Q: The target is an actinomycete nucleotidyl transferase of the AbiEii/AbiGii toxin family: MQAAEKLHAYSRTYEGGRVSSRAKDLVDLALIAHLFTLDADQLRRAIEDEFAARATHKKPQHLPPSPEQWREPFGQLAAAVGLDRDLDVGRGAAAAMFDPILKHQIQAGTWSPETQQWTNITTS

The starting binder is an antibody Fv, its heavy (HC) and light (LC) chains each numbered sequentially: VH: EVHLQQSGPELVKPGASVKMSCKTSGYNFTLYNIHWMKQSHGKSLEWIGGIYPGTGRATYNQKFKVRATLTVGRSSSTAYMDLRSLTSEDSAVYYCVRVNSLLRSYSAVWGAGTTVTVSS VL: DIVLTQSPGSLTVSLGQRATISCRASESVTNGDFTYMHWYQQKPGQSPKLLIYRGSNLDFGIPARFNGSGSGTDFALTINPVEADDVATYFCQQSYKTSRTFGGGTKLEIK

How does it sit on the target?

A: Every structure and change in binding here is a prediction, not a measurement. LC Asn31, Phe34, Tyr36 and Arg54 gather around target Ala79 to Gly82, where a helix runs into a loop. Farther along, the LC Tyr96 backbone hydrogen-bonds to target Arg85, and HC Asn33 to target Asp86. HC Tyr52 and Leu31 cover the target helix bearing Asp88, Val89 and Ala96, while HC Leu102 and Leu103 meet target His34 and Leu35. HC Arg57 forms a salt bridge with target Glu68, close to the like-charged target Arg71.

Q: Does mutating HC serine 101 to tyrosine lose or gain affinity?

A: It gains a great deal of predicted affinity and becomes the current lead. This CDR-H3 serine only grazes the target loop, whereas tyrosine lies against its Leu83 and Asp84, probably filling unused space. HC Leu103 and LC Tyr36 also pick up target Leu83, although HC Leu102 leaves target His34.

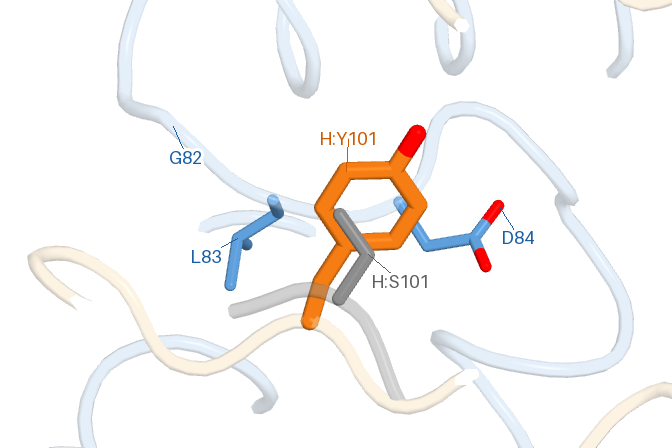
HC serine 101 to tyrosine beside target Gly82, Leu83 and Asp84, with the old side chain gray, the new one orange and target residues blue. Dashes in these pictures mark polar contacts in a single prediction; only those that persist from model to model count as bonds in the text.

Q: Would you expect LC asparagine 31 to alanine, with LC tyrosine 96 to leucine, to help engagement?

A: Yes, it should help, and both carry forward. LC Ala31 keeps target Ala79 but releases Ala80. LC Leu96 gives up target Ala79 while retaining the backbone bond to Arg85. LC Tyr36 loses hydrogen bonds too, so the contacts don't explain the gain.

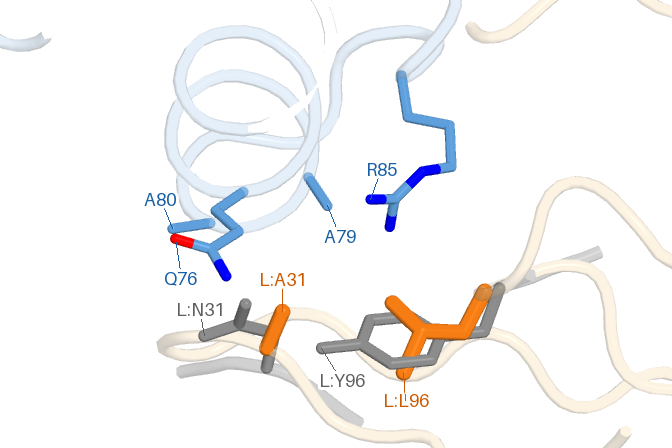
LC asparagine 31 to alanine and tyrosine 96 to leucine, with target Gln76, Ala79, Ala80 and Arg85.

Q: Do HC tyrosine 32 to isoleucine and LC lysine 97 to glutamine push affinity up or down?

A: Neither direction, by prediction, so the current lead stays. Both sit at the fringe: HC 32 loses a faint touch on target Thr115 and Gln116, and LC 97 skims target Arg85 either way.

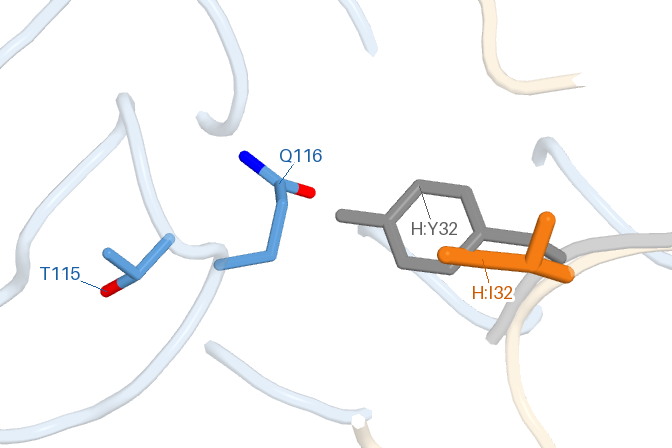
HC tyrosine 32 to isoleucine, with target Thr115 and Gln116.

Q: Would LC tyrosine 36 to serine make a stronger or weaker candidate?

A: Weaker, as modelled. This CDR-L1 tyrosine rests on target Ala79 and hydrogen-bonds to its backbone. Serine has a hydroxyl too, but seems too short to deliver it, and holds no lasting contact.

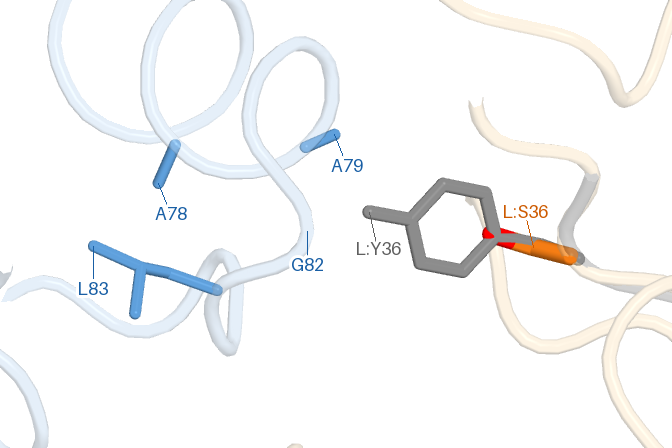
LC tyrosine 36 to serine, with target Ala78, Ala79, Gly82 and Leu83.

Q: Is affinity lost or gained with HC leucine 102 to arginine, LC threonine 35 to serine and LC threonine 98 to aspartate?

A: Neither gain nor loss is predicted, so none is kept. Unlike the disengaged leucine, arginine forms a salt bridge with target Glu114, perhaps repaying only the cost of shedding water. LC 35 stays off the target, and LC 98 still just brushes target Arg85.

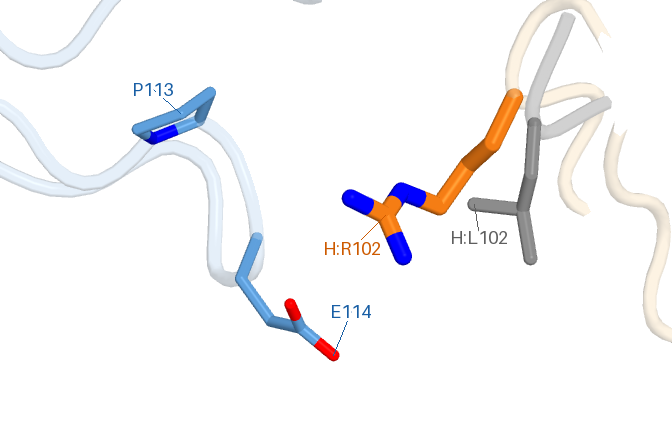
HC leucine 102 to arginine, with target Pro113 and Glu114.

Q: Should HC asparagine 28 to threonine plus LC aspartate 33 to arginine help the binder engage?

A: No, they are expected to hinder it badly. HC Thr28 turns a glancing contact with target Gln117 into a hydrogen bond, but the pose shifts. LC 33 reverses charge while hardly meeting target Ala80 in either form, so local contacts leave the loss unexplained.

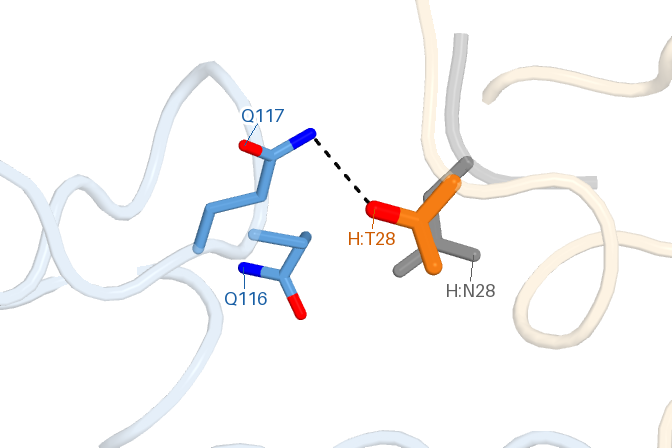
HC asparagine 28 to threonine, with target Gln116 and Gln117.

Q: Which way does HC leucine 31 to valine push affinity?

A: Down, in the prediction. Leucine reaches from CDR-H1 to target Ala96, whereas valine merely grazes target Val89. Both are nonpolar, so reach appears to matter.

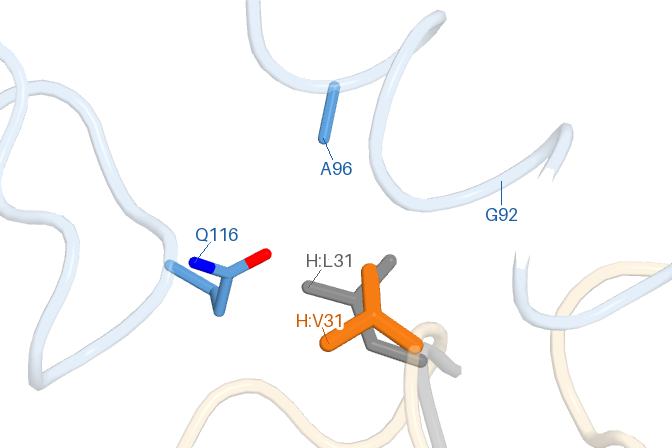
HC leucine 31 to valine, with target Gly92, Ala96 and Gln116.

Q: Is a candidate with HC asparagine 28 to glycine and LC alanine 31 to phenylalanine stronger or weaker?

A: Far weaker, as computed. The ring adds target Gln76 and Ala80 to Ala79, while HC 28 remains marginal. However, HC Leu31 loses target Ala96, and HC Leu103 loses target His34 and Leu83. The bulk may pry the heavy chain away, or glycine may loosen CDR-H1.

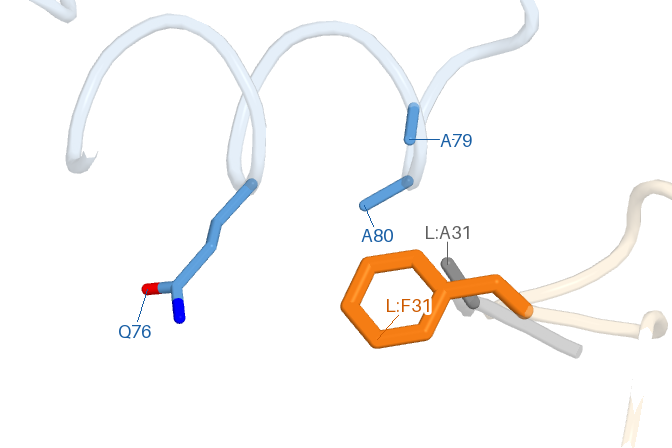
LC alanine 31 to phenylalanine, with target Gln76, Ala79 and Ala80.

Q: Does HC tyrosine 52 to tryptophan lose or gain affinity against the current lead?

A: It loses heavily in predicted affinity. The larger CDR-H2 ring keeps target Asp88 and Val89 and extends to Gly92, but HC Leu31 comes off target Ala96. Tryptophan may crowd its neighbor on that helix.

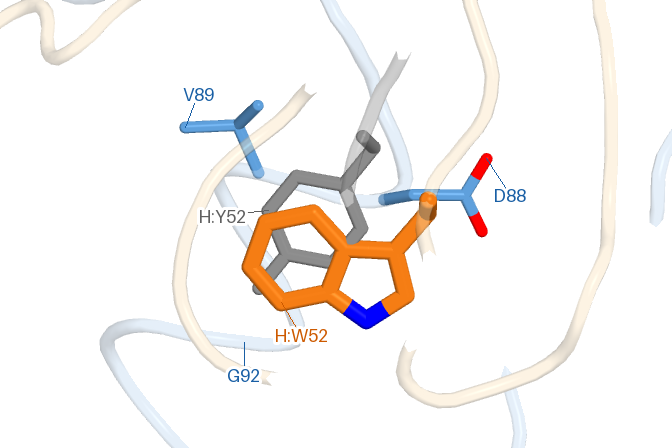
HC tyrosine 52 to tryptophan, with target Asp88, Val89 and Gly92.

Q: Would you expect help from HC tyrosine 32 to histidine, leucine 102 to arginine and leucine 103 to proline?

A: Yes, they should help engagement, and all three join the current lead. Previously out of contact, HC 102 now pairs with target Glu114 and hydrogen-bonds to the target backbone at His34 and Pro113. Proline covers the same largely nonpolar patch as leucine, target Leu31, His34, Leu35 and Leu83, and may stiffen CDR-H3. HC 32 stays peripheral, and LC Tyr36 regains a bond to target Gly82. No single mutation can take the credit.

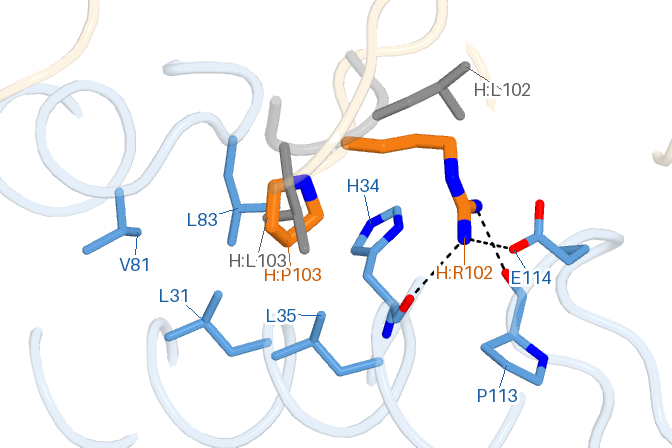
HC leucine 103 to proline and leucine 102 to arginine, with target Leu31, His34, Leu35, Leu83, Pro113 and Glu114.

Q: Does LC leucine 96 to phenylalanine move affinity up or down?

A: Neither direction, as modelled, and leucine stays. This CDR-L3 position bonds to target Arg85 through its backbone, which either residue can supply.

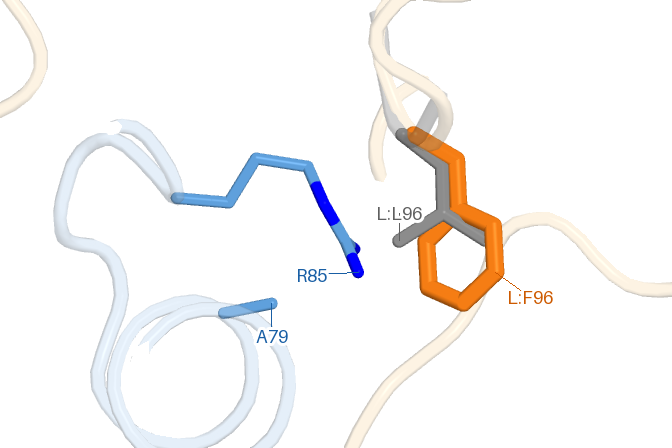
LC leucine 96 to phenylalanine, with target Ala79 and Arg85.

Q: Would HC asparagine 33 to histidine with HC arginine 102 to tryptophan bind more strongly or weakly?

A: Neither; the candidate is predicted to be equivalent and isn't kept. Histidine retains the bond to target Asp86, adds one to Asp84 and leans on Val89. Tryptophan lies against target His34 and Glu114 without the salt bridge, and HC Pro103 loses target Leu31 and His34. Gains and losses may cancel.

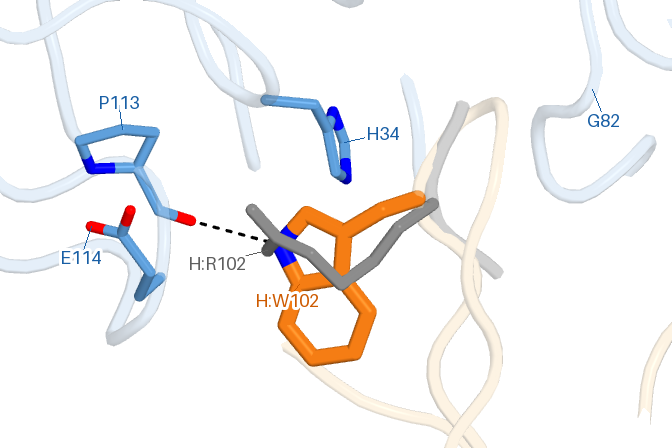
HC arginine 102 to tryptophan, with target His34, Gly82, Pro113 and Glu114.

Q: Does HC asparagine 28 to threonine alone gain or lose affinity?

A: Neither, by prediction, so asparagine remains. The hydrogen bond to target Gln117 appears again without evident benefit. That points to LC Arg33 as the problem in the earlier pairing, though the current lead has since changed.

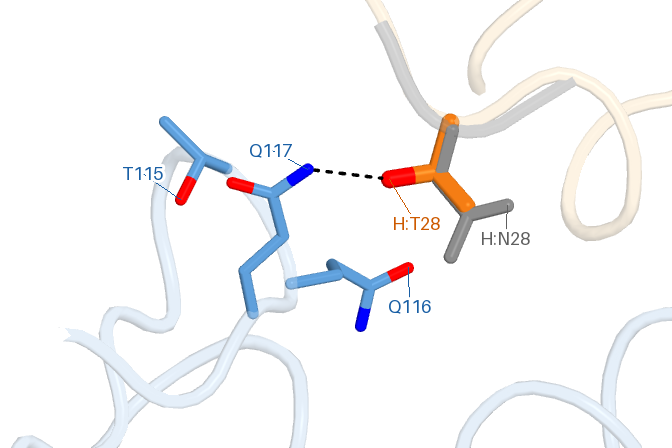
HC asparagine 28 to threonine, with target Thr115, Gln116 and Gln117.

Q: Would HC threonine 55 to leucine, LC alanine 31 to glycine and LC aspartate 33 to alanine help engagement?

A: No, they are expected to hinder it severely. The binder adopts a different pose: HC 55 moves from near target Asp88 onto Phe36, LC 31 leaves target Ala79 for the vicinity of Gln117, and LC 33 loses its faint contact. An altered CDR-L1 might be responsible, but the mutations aren't separated.

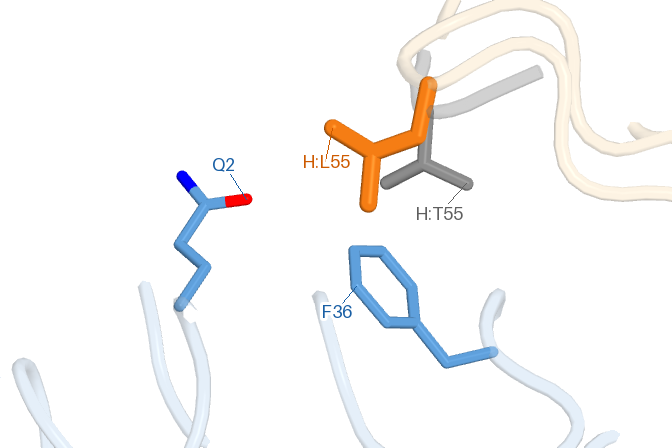
HC threonine 55 to leucine, with target Gln2 and Phe36 and the old binder laid onto the new pose.

Q: Do HC arginine 102 to threonine and LC phenylalanine 34 to tyrosine send affinity up or down?

A: Neither direction, as computed, and the current lead stands. Either ring covers target Ala80, Val81 and Gly82. Threonine forfeits arginine's salt bridge and hydrogen bonds, again suggesting that they contribute little overall.

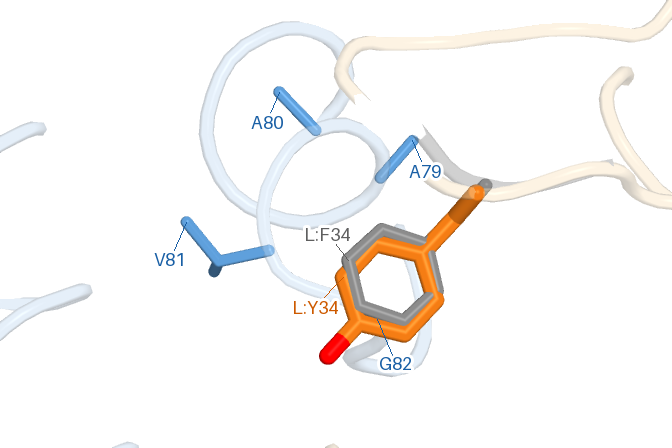
LC phenylalanine 34 to tyrosine, with target Ala79, Ala80, Val81 and Gly82.

Q: Would HC leucine 31 to histidine, tyrosine 101 to glutamate and arginine 104 to lysine give a stronger or weaker candidate?

A: Weaker, the prediction suggests. Histidine abandons target Gly92 and Ala96, and lysine loses a light touch on target Leu35. Glutamate gives up target Leu83 and puts negative charge beside Asp84, probably repelling it. A new salt bridge from HC Arg57 to target Asp88 apparently cannot compensate.

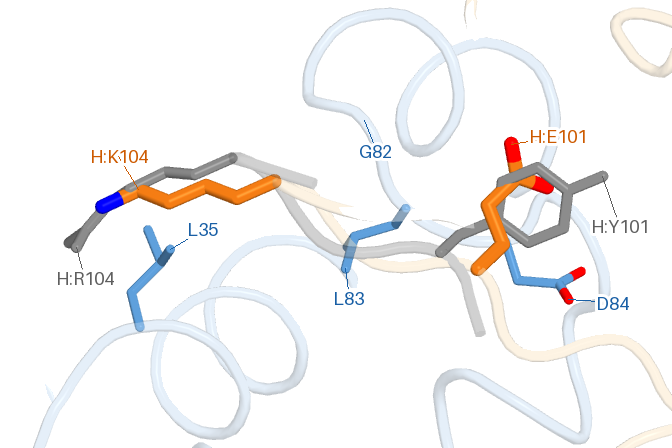
HC tyrosine 101 to glutamate and arginine 104 to lysine, with target Leu35, Gly82, Leu83 and Asp84.

Q: Which design is best overall?

A: The one carrying HC His32, Tyr101, Arg102 and Pro103 with LC Ala31 and Leu96. Its interface is confidently modelled, and it is predicted to bind far better than the start: VH: EVHLQQSGPELVKPGASVKMSCKTSGYNFTLHNIHWMKQSHGKSLEWIGGIYPGTGRATYNQKFKVRATLTVGRSSSTAYMDLRSLTSEDSAVYYCVRVNYRPRSYSAVWGAGTTVTVSS VL: DIVLTQSPGSLTVSLGQRATISCRASESVTAGDFTYMHWYQQKPGQSPKLLIYRGSNLDFGIPARFNGSGSGTDFALTINPVEADDVATYFCQQSLKTSRTFGGGTKLEIK

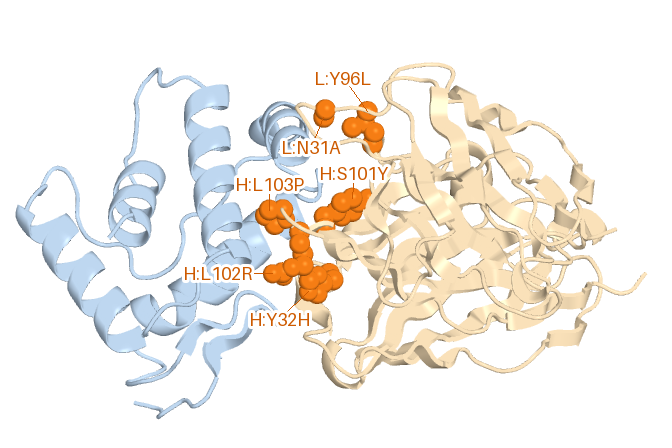
The final complex, with the target pale blue, the binder pale orange and side chains that differ from the start as orange spheres.

Q: What does this target want from a binder?

A: The predictions most clearly favor tyrosine at HC 101 against target Leu83 and Asp84, tyrosine at LC 36 reaching the target backbone, and leucine's length at HC 31 against target Ala96. At HC 52, they prefer tyrosine to the bulkier tryptophan. Less certainly, since these mutations come in groups, they favor alanine at LC 31, proline at HC 103 on the nonpolar patch, and keeping LC Asp33. LC 34 accepts phenylalanine or tyrosine, while HC 102 and LC 96 tolerate variation.

They argue against shortening HC Leu31 or LC Tyr36, and tentatively against bulk at LC 31 or an acid beside target Asp84. Extra polar bonds at the rim seem to matter less than preserving the central packing and the pose.